# Substitutions in a nanobody designed against a cation transport ATPase

The target was a cation transport ATPase from Eubacteriales.

Target sequence: MYQTTVNIEGMACGMCESHINDAIRRAFPAAKKVSSSRRKKTSVFYTEEPVDPSDIQAVIEASGYHYLSSETACCEKKKGLFRRS

Starting nanobody, numbered sequentially along the chain: DVQLVESGGGLVNPGGSLRLSCAASGRTSAIFAIGWFRQAPGKEREFVVAINKDRILGDAVSLEGRFTISRDNAKNTVYLQINSLRPEDTAVYYCASGIPYGGSNRLRESDVNYWGQGTLVTVSS

Here is the predicted structure of the unmutated complex.
Amino acid sequence: MYQTTVNIEGMACGMCESHINDAIRRAFPAAKKVSSSRRKKTSVFYTEEPVDPSDIQAVIEASGYHYLSSETACCEKKKGLFRRS
Amino acid sequence: DVQLVESGGGLVNPGGSLRLSCAASGRTSAIFAIGWFRQAPGKEREFVVAINKDRILGDAVSLEGRFTISRDNAKNTVYLQINSLRPEDTAVYYCASGIPYGGSNRLRESDVNYWGQGTLVTVSS
């Protein structure tokens, strides 16, 4: 599982987070846990395979926002398997 | 922003071929999928074919393999080769750039972010 963090400029309105989340989900249907933060100026999502940064840039830019950079790291979100109750 | 400029349209005889070009300029980093729509007289504009990197989007079976899309990344240009032209291929051909809905093998008009102005292809009889 890969975690991608996208640094984005231009999320100026209250609906921008939902708009970006929808654009990411539409373009990358395998993406999970898509979230965007206007305050942090980031979007985060998870995929089984890395997503090409140029595709990420195109989705963000075509949606009307400015792509700054992205970082993808191999990670395992071990929810449930290692949860201690 | 992104500008798309089509060229290569014209009048051709049935059975002939044309190569349309779409030159992209401006914020080309906003281009995800790029390709072609067409609008025949009296009909709604319809999707023809598009390309994202080297992945082709389109219903090649319905177009009987007569339409071939290619991309020259160095020139930010997309080409549409149309072979075995028929009178029903007469239309205004539009270059379009957009983001297909996930899992889709086509662009809908609502998926398009940038349109060209169109180039006319006329197939005489």
């Amino acid at each position: 599982m890969y975690q991608t963090t996208v640094n984005i400029e231009g999320m100026a309105c209250g609906m921008c987070e939902s708009h970006i989340n929808d654009a990411i989900r539409r373009a990358f249907p395998a993406a999970k846990k898509v979230s965007s933060s206007r305050r942090k100026k980031t979007s985060v999502f998870y995929t089984e395979e890395p997503v090409d940064p140029s595709d990420i840039q195109a989705v963000i830019e075509a949606s009307g926002y400015h792509y700054l950079s992205s970082e993808t790291a191999c990670c395992e979100k071990k929810k449930g398997l290692f949860r201690r109750s | 922003d992104v500008q798309l400029v089509e060229s290569g349209g014209g009048l051709v005889n049935p059975g002939g071929s044309l190569r349309l070009s779409c030159a992209a300029s401006g914020r080309t980093s906003a281009i995800f999928a790029i390709g072609w729509f067409r609008q025949a007289p009296g009909k709604e504009r319809e999707f023809v074919v598009a390309i994202n990197k080297d992945r082709i989007l389109g219903d090649a079976v319905s177009l009987e393999g007569r339409f071939t899309i290619s991309r020259d990344n160095a020139k930010n240009t997309v080409y549409l080769q149309i072979n075995s032209l028929r009178p029903e291929d007469t239309a205004v051909y539009y270059c379009a750039s957009g983001i297909p809905y996930g899992g889709s093998n086509r662009l809908r008009e609502s998926d398009v972010n940038y349109w060209g102005q169109g180039t006319l292809v006329t197939v005489s009889s």

None of these binders was made or assayed; all structures and binding effects are predictions.

## 1. Ser29Met + Ala30Tyr

Both substitutions enlarged residues in the binder's CDR1 loop, where Ser29 lay against target Gln57 and Ala30 against target Glu61. The pair was predicted to leave the nanobody binding far less tightly and was discarded. No reliable binding pose emerged. One or both larger side chains may have crowded the target helix.

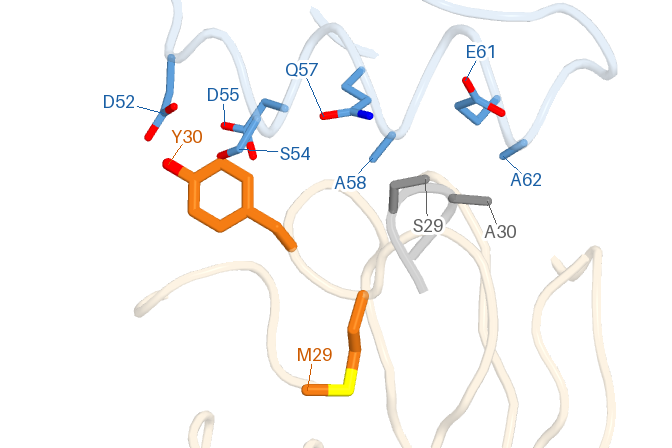
Ser29Met + Ala30Tyr laid onto the earlier pose near target Gln57 and Glu61, with old side chains gray, new ones orange and target residues blue. Each close-up shows one of several predicted models, with close polar atoms joined by dashes; a bond that most other predictions lack is treated as absent in the text.

## 2. Asn113Asp

This substitution put a negative charge in CDR3, where Asn113 only grazed target Ala62. The mutant's predicted affinity fell sharply, and Asn113 was retained. The complex could not be modelled with confidence. Because aspartate and asparagine are similar in size, the added charge or the loss of a hydrogen-bond donor was the likely cause.

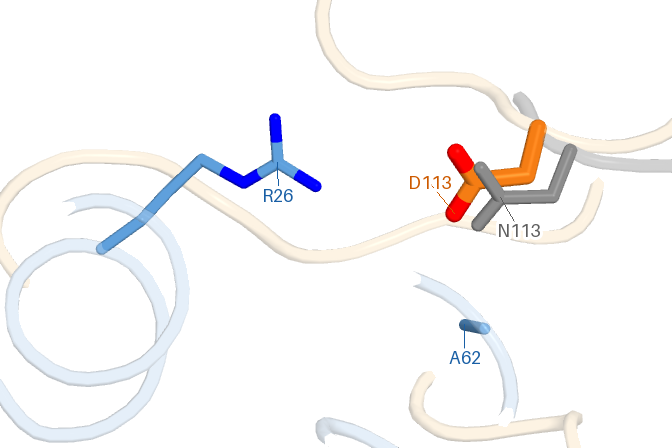
Asn113Asp with target Arg26 and Ala62.

## 3. Arg27His + Tyr114Ser

CDR1 Arg27 rested on target Glu61, forming a salt bridge to its side chain and a hydrogen bond to its backbone. CDR3 Tyr114 brushed target Glu61 and Ala62. When introduced together, histidine and serine severely impaired modelled binding, and neither was kept. The binder's placement became uncertain. Histidine, shorter and mostly neutral, probably could not replace the salt bridge, though losing the tyrosine ring may also have mattered.

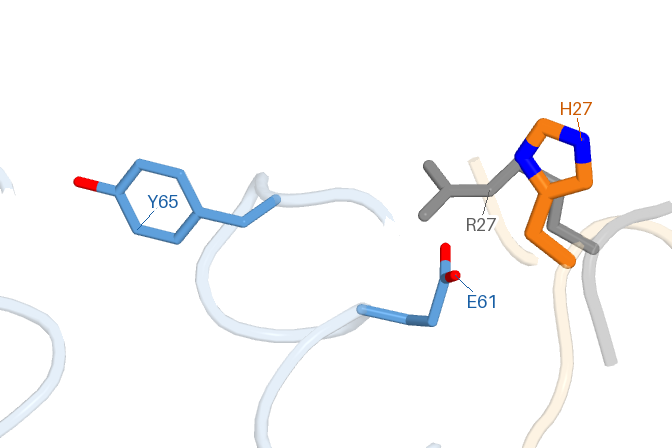
Arg27His superimposed on the earlier pose, with target Glu61 and Tyr65.

## 4. Phe32Leu + Lys53Leu

Leucine replaced CDR1 Phe32, which packed against target Asp55, Ala58 and Val59, and CDR2 Lys53, which formed salt bridges with target Asp52 and Asp55 and a hydrogen bond with Ser54. Predicted binding worsened greatly, so the starting sequence remained the working design. No convincing pose was found. Leucine offers less surface than phenylalanine and none of lysine's charge, and either loss could have been responsible.

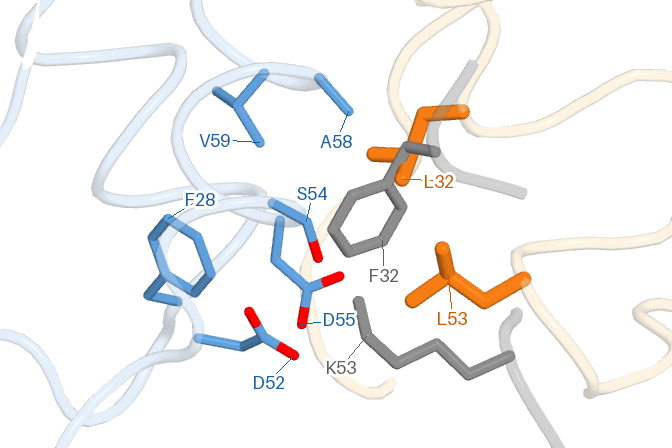
Phe32Leu + Lys53Leu among target Asp52, Ser54, Asp55, Ala58 and Val59.

## 5. Asn52Arg

Arginine replaced CDR2 Asn52, which scarcely reached target Asp55. The substitution was predicted to be beneficial and entered the working design. Arg52 formed a salt bridge with target Asp55, although binder Ile99 lost its packing against target Ala62. The longer polar side chain probably helped by closing the gap to the carboxylate.

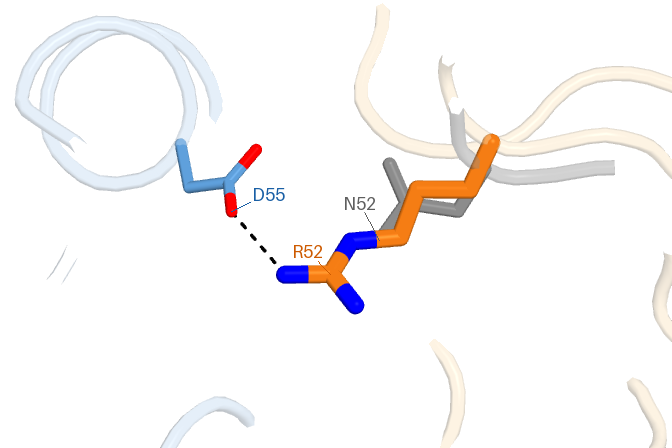
Asn52Arg beside target Asp55.

## 6. Ser29Ile + Ile31Leu + Tyr114Ile

CDR1 Ser29 contacted target Gln57, while nearby Ile31 only skimmed target Ala58 and CDR3 Tyr114 lightly touched target Glu61 and Ala62. The three substitutions were expected to leave binding much weaker and were dropped. The mutant had no dependable pose, so its contacts could not identify a cause. Branching at position 29 and removal of the tyrosine ring were both plausible contributors.

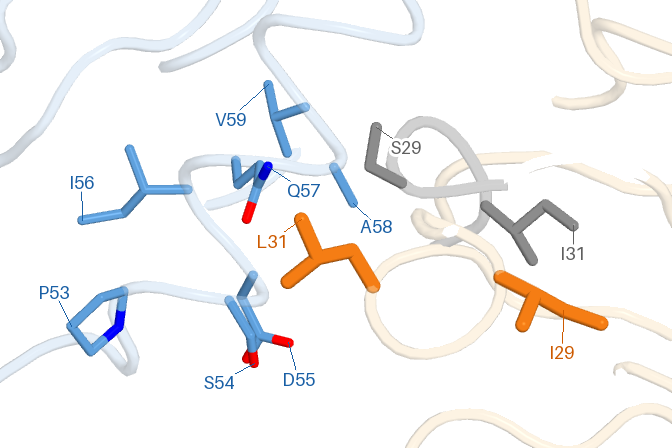
Ser29Ile + Ile31Leu laid onto the earlier pose, near target Gln57 and Ala58.

## 7. Arg27Ser + Gly102Arg

CDR1 Arg27 engaged target Glu61, and CDR3 Gly102 shared a backbone hydrogen bond with target Arg26. With serine and arginine in their places, computed affinity decreased, and the working design was unchanged.

Ser27 made no lasting contact, whereas Arg102 kept the backbone bond. Binder Ser29 gained a hydrogen bond to target Glu61, and binder Lys53 lost its bond to target Ser54. The missing salt bridge was a likely cause, perhaps compounded by a new positive charge near target Arg26.

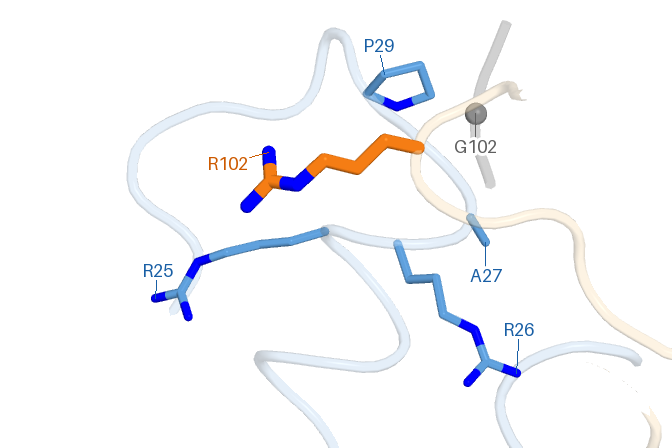
Gly102Arg with target Arg25, Arg26, Ala27 and Pro29.

## 8. Ser29Gln + Lys53Arg

CDR1 Ser29 lay against target Gln57, and CDR2 Lys53 bonded to target Asp52, Ser54 and Asp55. Introducing glutamine and arginine improved predicted binding, and both were carried forward.

Gln29 packed against target Gln57 and Glu61 and made a backbone hydrogen bond with Ala58. Arg53 packed against both target aspartates but in this model kept only the salt bridge to Asp52. Binder Phe32 also reached target Phe28. Broader packing may explain the gain, which could not be assigned to either substitution alone.

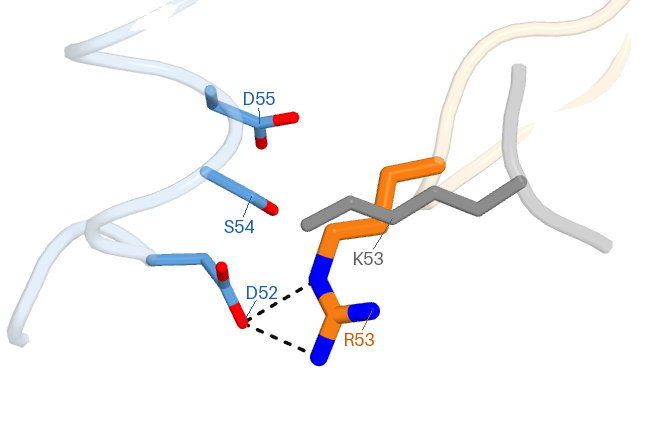
Lys53Arg with target Asp52, Ser54 and Asp55.

## 9. Gln29Ser + Leu57Ile + Arg106Ser

Binder Gln29 contacted target Gln57, Ala58 and Glu61, whereas CDR2 Leu57 and CDR3 Arg106 had no consistent target contact. Modelled binding worsened, and the mutant was set aside. Ser29 kept the contacts with target Gln57 and Ala58 but not Glu61, while Ile57 and Ser106 gained none. This small difference did not clearly explain the decline.

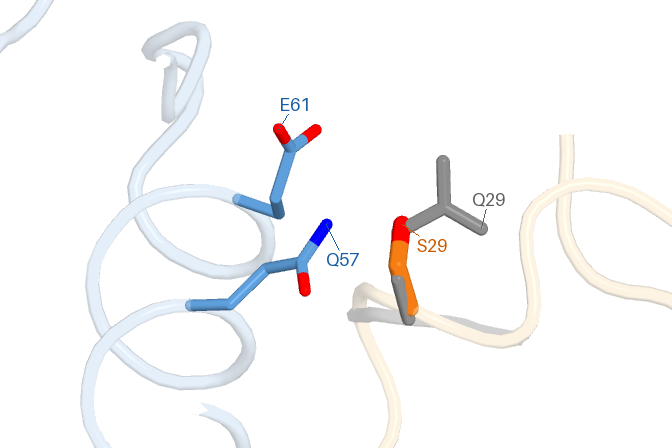
Gln29Ser with target Gln57 and Glu61.

## 10. Leu57Ile + Asn105Ser + Leu107Phe

None of the replaced residues, Leu57 in CDR2 and Asn105 and Leu107 in CDR3, touched the target consistently. The combination was computed to be beneficial and became the working design.

The new residues made no persistent contacts either. Binder Gln29 lost its backbone bond to target Ala58, and binder Arg108 came near the similarly charged target Arg26. Neither change explained the gain, which may have arisen indirectly through loop shape.

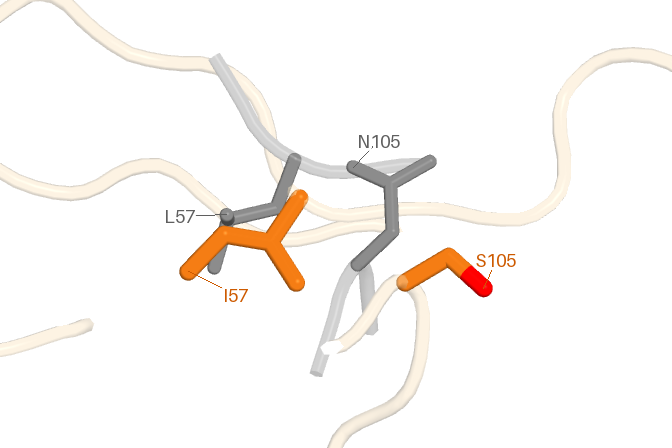
Leu57Ile + Asn105Ser, with no target residue near enough to be drawn.

## 11. Arg53Ser + Tyr114Gly

In the working design, CDR2 Arg53 now formed salt bridges with target Asp52 and Asp55 and a hydrogen bond with Ser54. CDR3 Tyr114 still grazed target Glu61 and Ala62. Shortening both was predicted to leave binding far weaker, and the mutant was rejected.

No trustworthy pose remained, plausibly because serine cannot form salt bridges. Every mutant lacking Tyr114 also fared poorly, though each carried other substitutions.

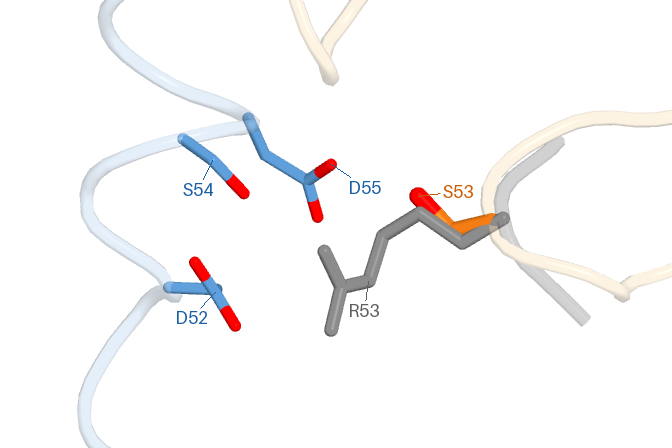
Arg53Ser superimposed on the earlier pose, with target Asp52, Ser54 and Asp55.

## 12. Gln29Ser + Arg106Ser

Serine replaced binder Gln29, which packed against target Gln57 and Glu61, and binder Arg106, which lacked a stable contact. Predicted affinity was roughly maintained, and the working design stood.

Ser29 packed against target Gln57 and hydrogen-bonded to Glu61, and binder Arg108 no longer sat close to target Arg26. These changes may have offset the lost packing. Comparison with mutant 9 suggested that the outcome depended on the accompanying substitutions.

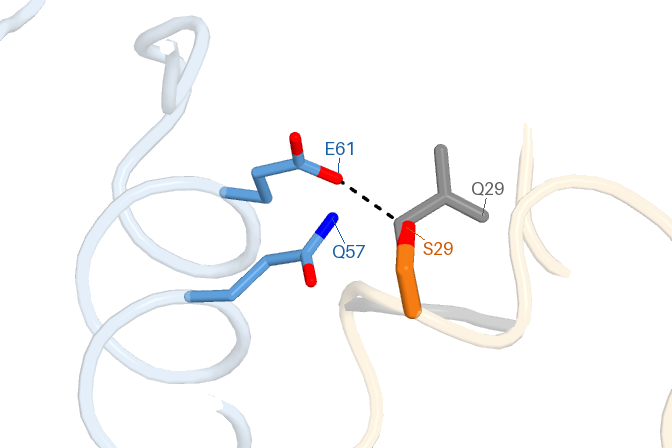
Gln29Ser beside target Gln57 and Glu61.

## 13. Arg52Gln + Arg53Lys

Both CDR2 arginines formed salt bridges with target Asp55, and Arg53 also engaged target Asp52 and Ser54. When introduced together, glutamine and lysine improved modelled binding and were adopted.

Gln52 hydrogen-bonded to target Asp55, Lys53 preserved its predecessor's contacts, and binder Ile99 gained packing against target Arg26. One positive charge beside a neutral donor may have satisfied this acidic patch with less mutual repulsion than two arginines.

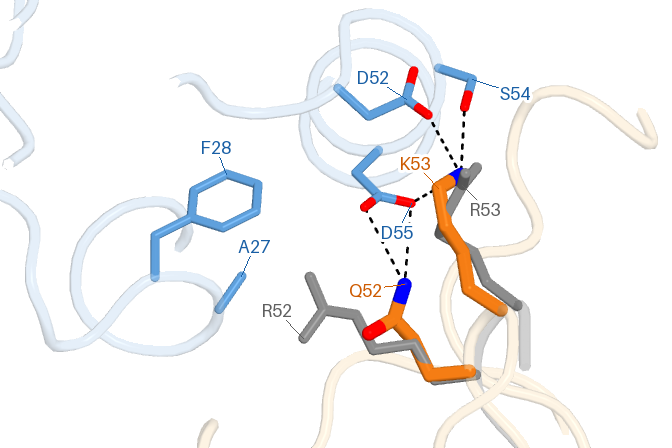
Arg52Gln + Arg53Lys with target Asp52, Ser54 and Asp55.

## 14. Phe32Val

Valine replaced CDR1 Phe32, whose ring lay against target Ala27, Phe28, Asp55, Ala58 and Val59. Predicted binding worsened drastically, and phenylalanine was retained.

Val32 reached only target Ala58 and Val59. Binder Gln52 lost its bond to target Asp55, and binder Ile99 and Arg108 no longer lay against or near target Arg26. The ring therefore appeared both to fill a largely hydrophobic site and to support neighbouring contacts.

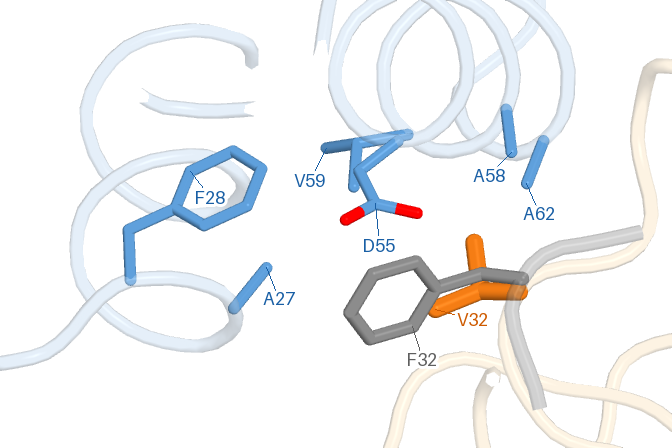
Phe32Val among target Ala27, Phe28, Asp55, Ala58 and Val59.

## 15. Arg27Val + Ala30Phe + Ile99Glu

CDR1 Arg27 and Ala30 both contacted target Glu61. CDR3 Ile99 packed against target Arg26, Ala27, Val59 and Ala62, with a backbone hydrogen bond to Arg26. The mutant was predicted to be highly detrimental and was not kept. It could not be placed reliably on the target. A lost salt bridge, crowding at position 30 and a charge on a nonpolar surface could each have contributed.

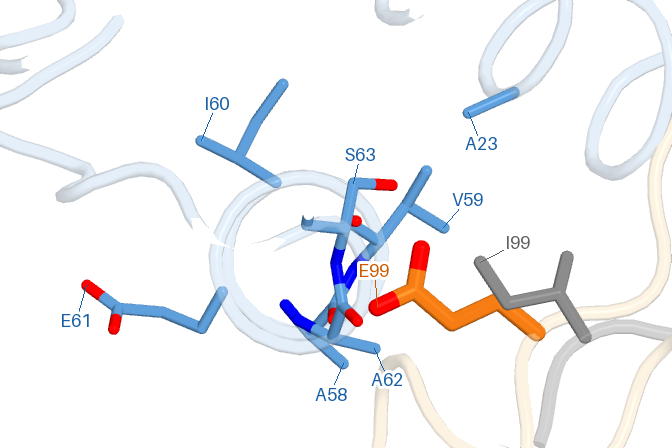
Ile99Glu laid onto the earlier pose, near target Ala23, Val59 and Ala62.

## 16. Ala30Ile + Gln52Val + Gly102Val

Binder Ala30 rested on target Glu61, binder Gln52 hydrogen-bonded to target Asp55, and binder Gly102 paired with the backbone of target Arg26. Branched residues at all three positions were predicted to leave binding much weaker and were discarded. No well-defined pose resulted. Valine cannot reproduce glutamine's side-chain hydrogen bond, and added bulk may have hindered the other two sites.

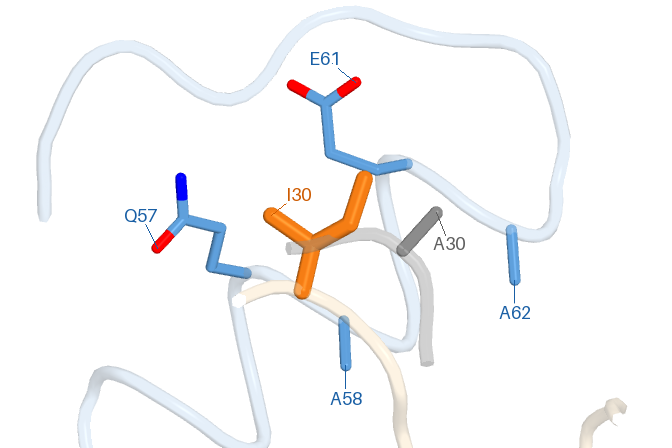
Ala30Ile superimposed on the earlier pose, with target Gln57, Ala58, Glu61 and Ala62.

## Final design and target preferences

Mutant 13 was the best design overall, with a confidently modelled interface and far better predicted binding than the start. Its net substitutions were Ser29Gln + Asn52Gln + Leu57Ile + Asn105Ser + Leu107Phe.

Final sequence: DVQLVESGGGLVNPGGSLRLSCAASGRTQAIFAIGWFRQAPGKEREFVVAIQKDRIIGDAVSLEGRFTISRDNAKNTVYLQINSLRPEDTAVYYCASGIPYGGSSRFRESDVNYWGQGTLVTVSS

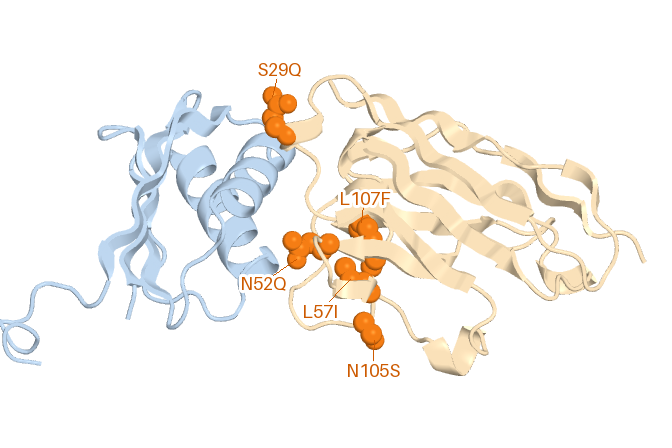
The final complex, with the target pale blue, the binder pale orange and side chains that differ from the start as orange spheres.

The predictions favored a hydrophobic centre flanked by polar contacts. At the centre, the binder's aromatic Phe32 and aliphatic Ile99 covered the target surface around Ala27 and Val59. Target Asp52 and Asp55 were best matched by a long hydrogen-bond donor at binder position 52 and a positive charge at 53. Target Gln57 and Glu61 were served by the binder's positive Arg27, polar Gln29 and small Ala30. Binder Tyr101, Gly102 and Asp111 met target Arg26 through packing, a backbone bond and a salt bridge, respectively, while the neutral binder Asn113 hydrogen-bonded to the backbone of target Ala62. Binder Ile57, Ser105 and Phe107 were favored as a group despite lacking steady contacts.

The clearest changes to avoid, each isolated by a single substitution, were shrinking binder Phe32 to valine and making Asn113 acidic. Less directly, the predictions disfavored bulky residues at binder position 30, hydrophobic ones at 29 or 52, a negative charge at 99, and loss of Arg27, Tyr114 or the positive charge at 53.